User: What chemical problem does this site pose for a nanobody? The target is single-stranded DNA-binding protein from an Actinomycetota bacterium.

Target sequence: MADNTITLVGNLTRDPELRFTANGRAVASFGIAVGRRYQVNGEWQEQTSYFNVTAWGDLGENAAASLSKGTRIVVTGRLEQREYTTREGDKRTAIDVIADELGPSPRR

Starting nanobody: QVQLQESGGGLVQAGGSLRLSCAASGSISSADRAGWYRQAPGKQREFVAISFRGSEYYAGSVKGRFTISRDNAKNTVYLQMNSLEPEDTAVYYCNVRISGRDYWGQGTQVTVSA

Backbone model:
């Protein structure tokens, strides 16, 4: 059985928000900023991409307890697409990163 | 290590009230969360109430009837259960999570008669 996978390295854009569902299951959410550097004619350029990360269960509770805005992490997981309707009635899609593992990414 | 002991269970008529207590052998002031779960015969354990960082979460079936609280000075977690129904009959378990570790009590029986 094949499933998609993704690995991201970046910094939290906010403290994780932890909530509990009606069934008592923990879910944490936060953003991650992923930077990319590349050269154009010998000059370094930077680009930042932002992703929404969701962590369920114990992973979510542990993330909320140990991570904060600015923390640099490695996240592995999968992408899930969701559809929603805006207040104006427009259909939109979003991509969430559903984490399987999170870890600190210390430099050096 | 923290040991938890529930008390306050028993037999009560429908519409009645009970207050469950969960006494801890050590400090719970640093607990990330405290909660109550229940298990009816032949069913899986289910969430009842959680207290986490000043927020309270309740299962839909008990919201408005049950209230979780804690007294850190007494190292005790409470569950006030009002307007009890026969469907609330179960063994109730206390849980606290401290430094990433979950601690569970032995359970206390609550039986609600029609």
């Amino acid at each position: 059985m094949a499933d998609n996978t993704i690995t991201l390295v970046g910094n939290l854009t906010r403290d994780p928000e932890l909530r509990f569902t009606a069934n008592g299951r923990a879910v944490a959410s936060f953003g991650i900023a992923v930077g990319r550097r590349y050269q154009v004619n010998g000059e370094w350029q930077e680009q930042t991409s932002y992703f929404n990360v969701t962590a369920w269960g114990d992973l979510g509770e542990n993330a909320a307890a140990s991570l904060s805005k600015g923390t640099r992490i490695v996240v592995t997981g999968r992408l899930e697409q969701r559809e929603y309707t805006t207040r104006e009635g427009d259909k939109r899609t979003a991509i969430d990163v559903i984490a399987d593992e999170l870890g600190p990414s210390p430099r050096r | 290590q923290v040991q938890l002991q529930e008390s306050g269970g028993g037999l009560v008529q429908a519409g009645g009230s009970l207050r469950l207590s969960c006494a801890a052998s050590g400090s719970i002031s640093s607990a990330d969360r405290a909660g109550w779960y229940r298990q009816a015969p032949g069913k899986q354990r289910e969430f009842v109430a959680i207290s986490f960082r000043g927020s309270e979460y309740y299962a839909g079936s008990v919201k408005g009837r049950f209230t979780i609280s804690r007294d850190n000075a007494k190292n005790t977690v409470y569950l006030q259960m009002n307007s009890l129904e026969p469907e609330d009959t179960a063994v109730y378990y206390c849980n606290v999570r401290i430094s990433g570790r979950d601690y569970w009590g032995q359970g206390t029986q609550v039986t609600v008669s029609a």

Expert: A binder has to cover greasy side chains while accommodating charged ones close by. The target presents L18 and F20 on a strand, a loop through A22 and N23, and a helical stretch with acidic D58 and E61 alongside N62 and A65. Numbering runs sequentially along each chain, not by an antibody scheme. All structures and outcomes here are computed, not measured.

User: The first trial makes I50L and F52Y in the binder's CDR2. I50 rests against the target's F20, and F52 against its L18. Is the variant predicted to bind worse than the starting design?

Expert: Yes, worse, and it has no reliable pose. Shifting a branch or adding a hydroxyl may disturb the hydrophobic fit, though either edit could be responsible.

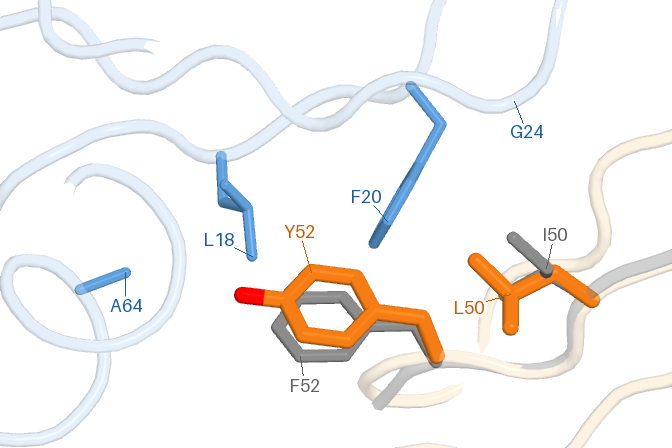
Overlay of I50L and F52Y near target L18 and F20, with old side chains gray, new ones orange and target residues blue. Each close-up shows one of several predicted models, with close polar atoms joined by dashes; the discussion ignores those that don't recur across predictions.

User: Take R33N and Y57I. The binder's R33, in CDR1, touches target F20 and E61 and forms a salt bridge with the latter. Its Y57, in CDR2, lies against F20. Would the modelled grip be firmer?

Expert: No, less firm, with no dependable placement. Asparagine cannot supply the charge and isoleucine lacks the broad ring, so both losses may matter.

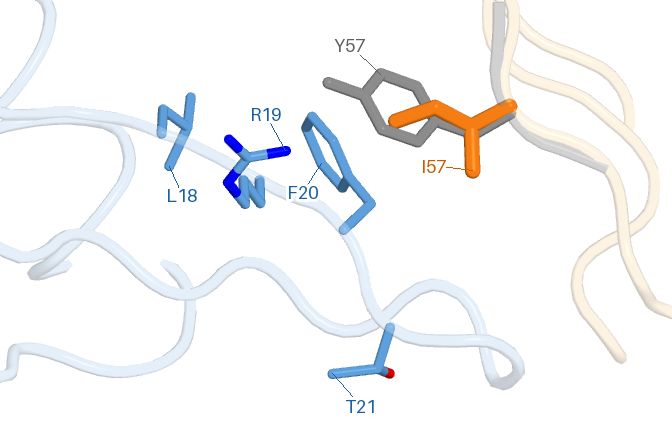
Overlay of Y57I near target L18 and F20.

User: In CDR3, binder S99 has no consistent target contact, and D102 sits near the like-charged target D58. With S99R and D102E, would predicted binding get stronger?

Expert: Yes, much stronger, and this becomes the running best. Neither new residue touches the target consistently, but the close approach to D58 is gone. Binder F52 gains contact with target E61, while R33 keeps only its salt bridge there. Less repulsion and more positive charge plausibly suit this acidic patch, though the edits cannot be credited separately.

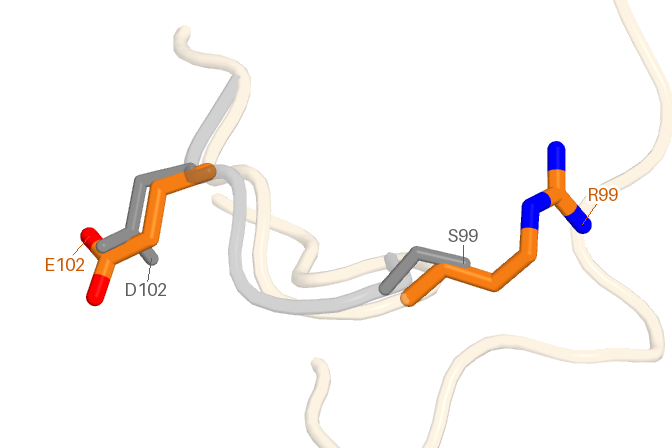
Overlay of S99R and D102E, with no target residue close enough to draw.

User: In that design's CDR2, R53 touches target A65, and Y57 covers target L18 and F20. Is the R53S, Y57T variant predicted to bind worse?

Expert: Yes, far worse, and its position on the target is uncertain. Both replacements are short and probably leave those surfaces uncovered.

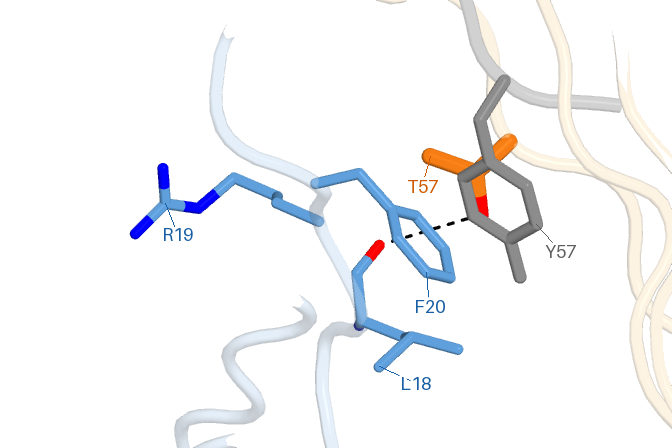
Y57T near target L18 and F20.

User: Binder R33 pairs with target E61, and R53 meets A65. With R33F and R53I, would the modelled hold be tighter?

Expert: No, far looser, and no convincing pose emerges. Removing two positive charges beside an acidic helix is the likely cost.

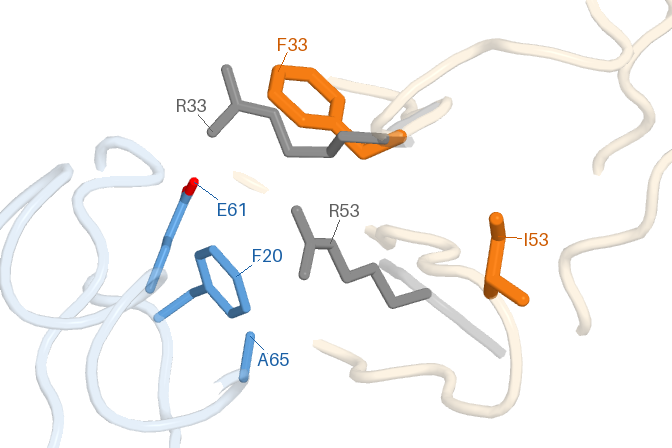
Overlay of R33F and R53I near target F20, E61 and A65.

User: Binder F52 contacts target L18 and E61, while R101 in CDR3 has no lasting contact. Would F52L and R101V strengthen predicted binding?

Expert: Yes, and both carry forward into the running best. L52 keeps the E61 contact but gives up L18, and V101 has no regular partner. Leucine may fit better beside the helix, but the contacts do not explain the gain or show which edit supplies it.

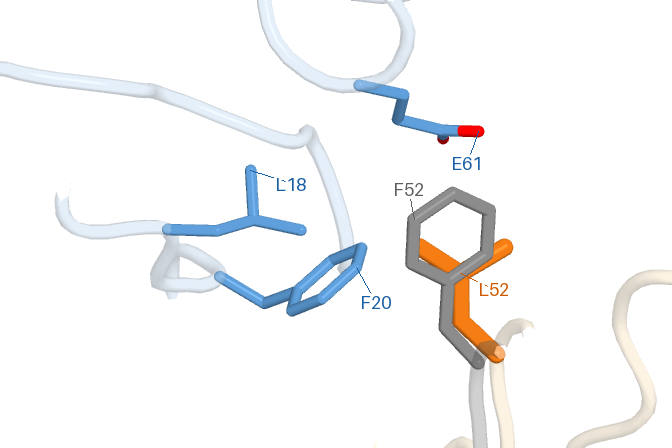
F52L near target L18, F20 and E61.

User: Binder I50 leans on target F20, and R97 in CDR3 forms salt bridges with both D58 and E61. Is the I50W, R97Y variant expected to bind worse?

Expert: Yes, much worse, with no trustworthy pose. Tyrosine cannot balance two carboxylates, and tryptophan may crowd F20.

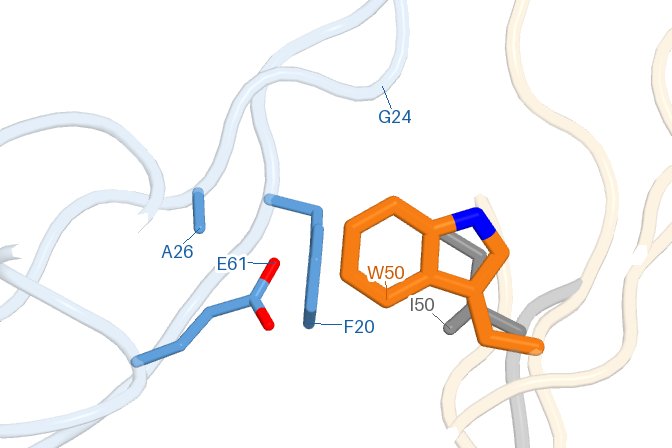
Overlay of I50W near target F20 and G24.

User: Would I50F and R97N, replacing the same F20 contact and salt bridges, give a firmer predicted hold?

Expert: No, a far weaker one, again without a clear placement. This pair also combines added bulk with lost charge, so the two possible causes remain entangled.

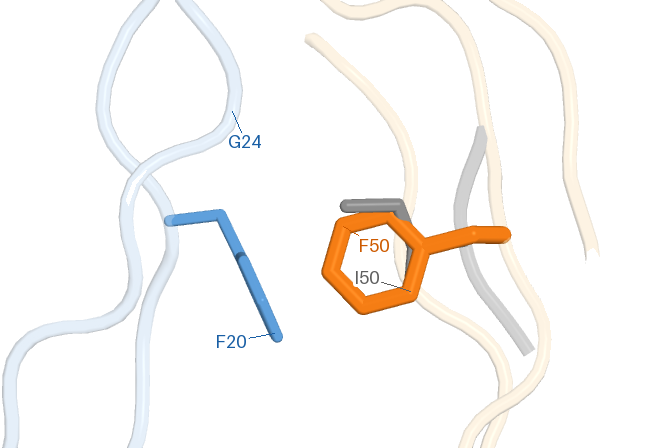
Overlay of I50F near target F20 and G24.

User: Binder L52 rests on target E61, and Y57 on L18 and F20. If it carried L52P and Y57T, would computed binding strengthen?

Expert: No, it would weaken sharply, leaving the pose unresolved. Proline may distort CDR2, and threonine offers little to cover the hydrophobic patch.

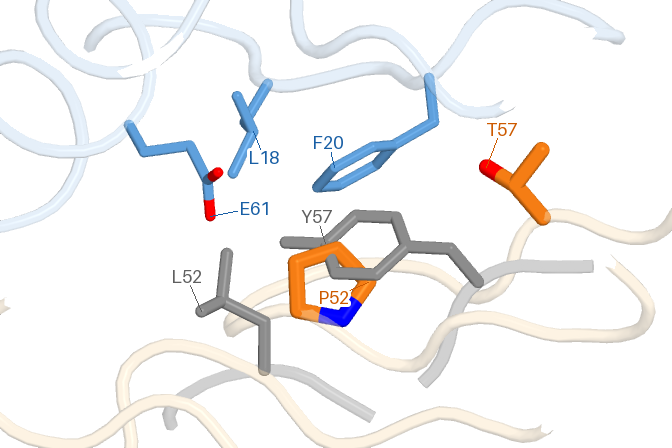
L52P and Y57T near target L18, F20 and E61.

User: Consider L52F and R53Y. Binder L52 touches target E61, while R53 now hydrogen-bonds to the E61 backbone and touches A65. Is this variant predicted to be worse?

Expert: Yes, far worse. F52 reaches target L18, E61 and A65, and Y53 stays against A65, but the backbone hydrogen bond disappears. The extra packing apparently cannot replace arginine's bond and charge. Touching more residues need not improve a design.

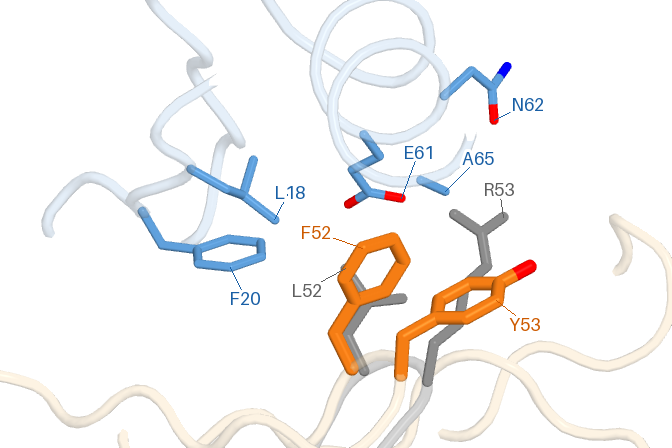
L52F and R53Y near target L18, E61 and A65.

User: Binder Y57 covers target L18 and F20, and R97 bridges D58 and E61. With Y57H and R97K, would the modelled binder hold on more firmly?

Expert: No, much less firmly, and it finds no reliable pose. Histidine is a smaller, more polar ring, while lysine keeps the charge but offers fewer hydrogen-bonding options. Either could contribute.

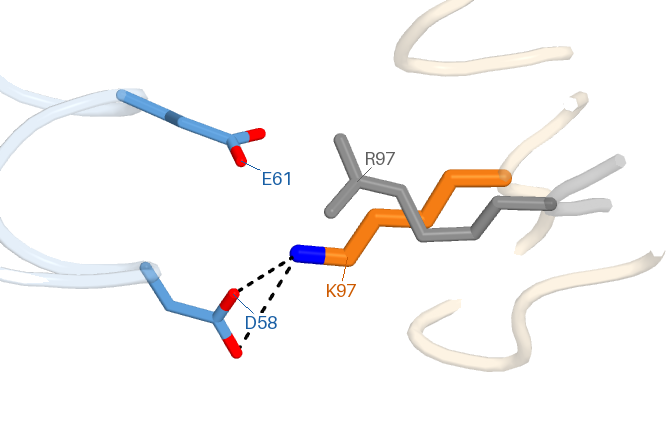
R97K near target D58 and E61.

User: Binder R33 pairs with target E61, and I50 meets F20. Would R33Y and I50M make predicted binding stronger?

Expert: No, far weaker, with no settled arrangement. Tyrosine forfeits the salt bridge, and flexible methionine may support F20 less well than compact isoleucine.

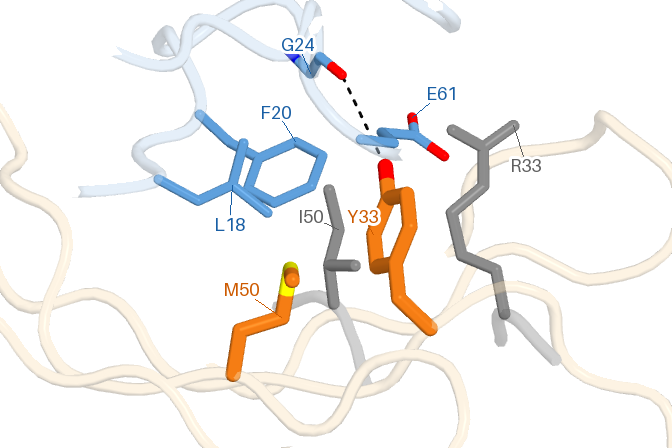
R33Y and I50M near target F20 and E61.

User: Take R33K and G100K. Binder R33 has that E61 salt bridge, and G100 in CDR3 has no consistent contact. Is the variant predicted to bind worse?

Expert: No, better, and it becomes the running best. K33 preserves the salt bridge, while K100 finds no steady partner. The added charge may attract the acidic patch from a distance, or lysine may fit position 33 better. The contacts do not distinguish these ideas.

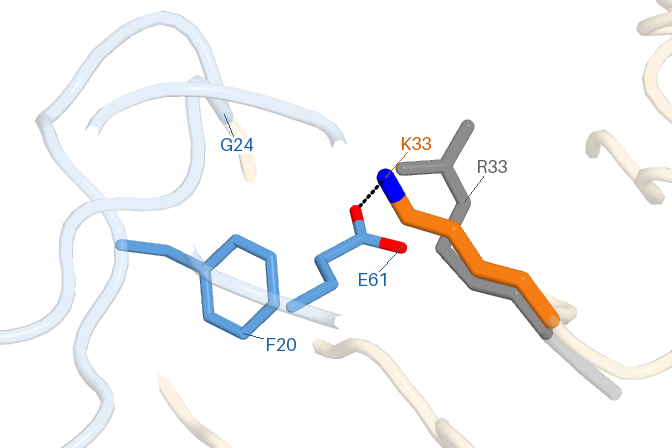
R33K near target F20 and E61.

User: Binder I50 contacts target F20, and L52 contacts E61. With I50S and L52I, would the predicted grip tighten?

Expert: No, it would loosen greatly, and the pose becomes uncertain. Small, polar serine probably leaves F20 poorly covered, though the change at 52 may contribute.

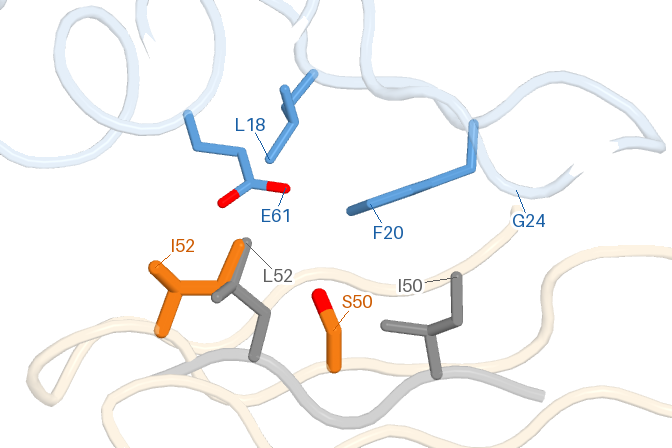
I50S and L52I near target F20 and E61.

User: Suppose L52I comes with R97K, where binder L52 touches target E61 and R97 pairs with D58 and E61. Would computed binding get stronger?

Expert: No, it would weaken. I52 keeps the packing and K97 both salt bridges, but binder R53 loses its hydrogen bond to the E61 backbone. Binder D32 also no longer sits close to the like-charged E61. A small shift along the helix may cost more than that relief returns.

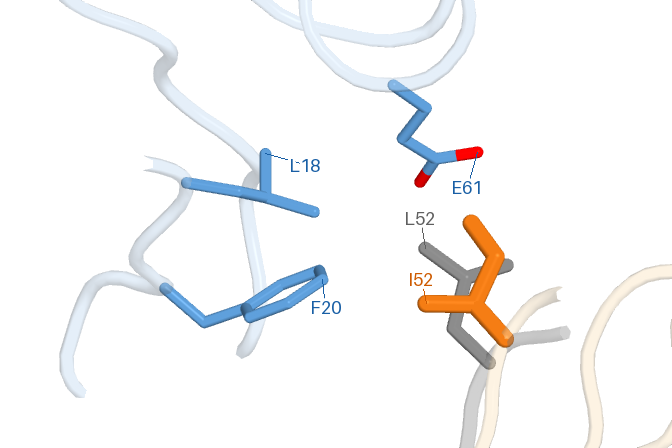
L52I near target L18, F20 and E61.

User: Binder L52 sits on target E61, and Y57 on L18 and F20. Is the L52I, Y57L variant expected to bind worse?

Expert: Yes, far worse, with no credible pose. Since I52 allows a pose in the preceding trial, suspicion falls on losing the tyrosine. Hydrophobicity alone may not replace its flat ring.

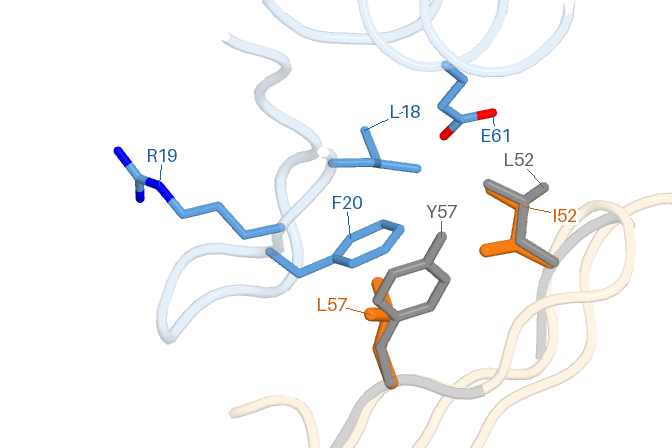
Overlay of L52I and Y57L near target L18, F20 and E61.

User: Binder I50 lies against target F20, while R53 now hydrogen-bonds to the E61 backbone and to N62. Would I50R and R53A give a firmer modelled hold?

Expert: No, a much weaker one, without a dependable placement. Net charge is unchanged, which suggests that its location matters: arginine now replaces a greasy contact, and alanine cannot make those hydrogen bonds.

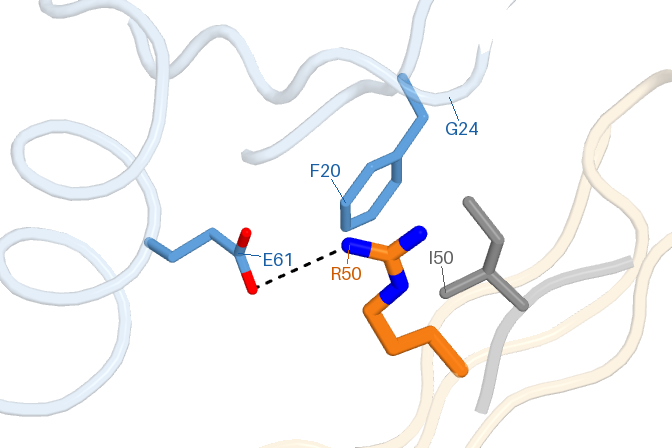
I50R near target F20 and E61.

User: Binder R53 has those bonds to target E61 and N62, and R97 its salt bridges to D58 and E61. With R53L and R97K, would predicted binding strengthen?

Expert: No, it would weaken. L53 touches target A65 but makes neither hydrogen bond, and K97 keeps both bridges. Binder K33 gains packing against E61, and D32 is no longer close to it. The lost bonds are a plausible cause, although R97K is never tested alone.

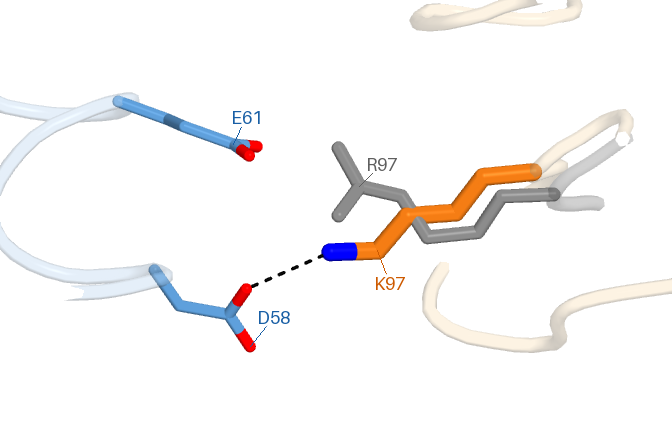
R97K near target D58 and E61.

User: Which design is best overall?

Expert: The one carrying R33K, F52L, S99R, G100K, R101V and D102E. It is predicted to bind far better than the start, with moderate confidence in its interface.

Its sequence: QVQLQESGGGLVQAGGSLRLSCAASGSISSADKAGWYRQAPGKQREFVAISLRGSEYYAGSVKGRFTISRDNAKNTVYLQMNSLEPEDTAVYYCNVRIRKVEYWGQGTQVTVSA

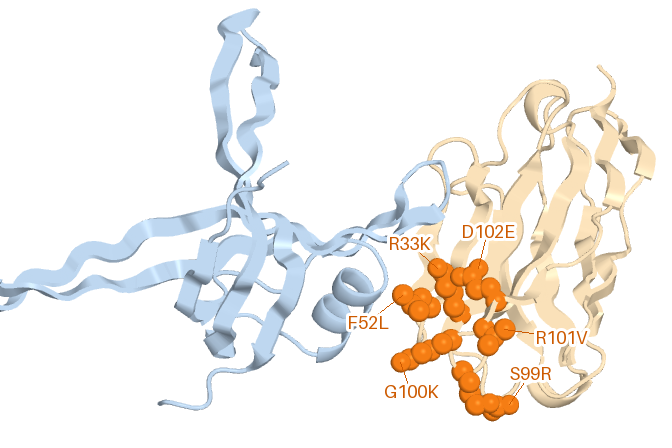
The whole final complex, with the target pale blue, the binder pale orange and side chains that differ from the start as orange spheres.

User: What does this target want from a binder?

Expert: The predictions favor hydrophobic cover for its strand and positive charge for its helix. On the binder, compact I50 and aromatic Y57 cover target F20, with Y57 also reaching L18. Framework F47, which is never varied, lies across target F20, T21, A22 and G24 and makes a backbone hydrogen bond with A22.

At the helix, the predictions favor a positive residue at binder 33 for target E61, leucine at 52 against E61, arginine at 53 to hydrogen-bond with the E61 backbone and N62, and arginine at 97 for D58 and E61. A more positive CDR3 with no acid close to D58 also appears helpful.

They argue against neutralizing binder 33, 53 or 97, replacing I50 or Y57, and swapping hydrogen bonds for extra packing. Because the edits all come in pairs, each single-position preference remains an inference.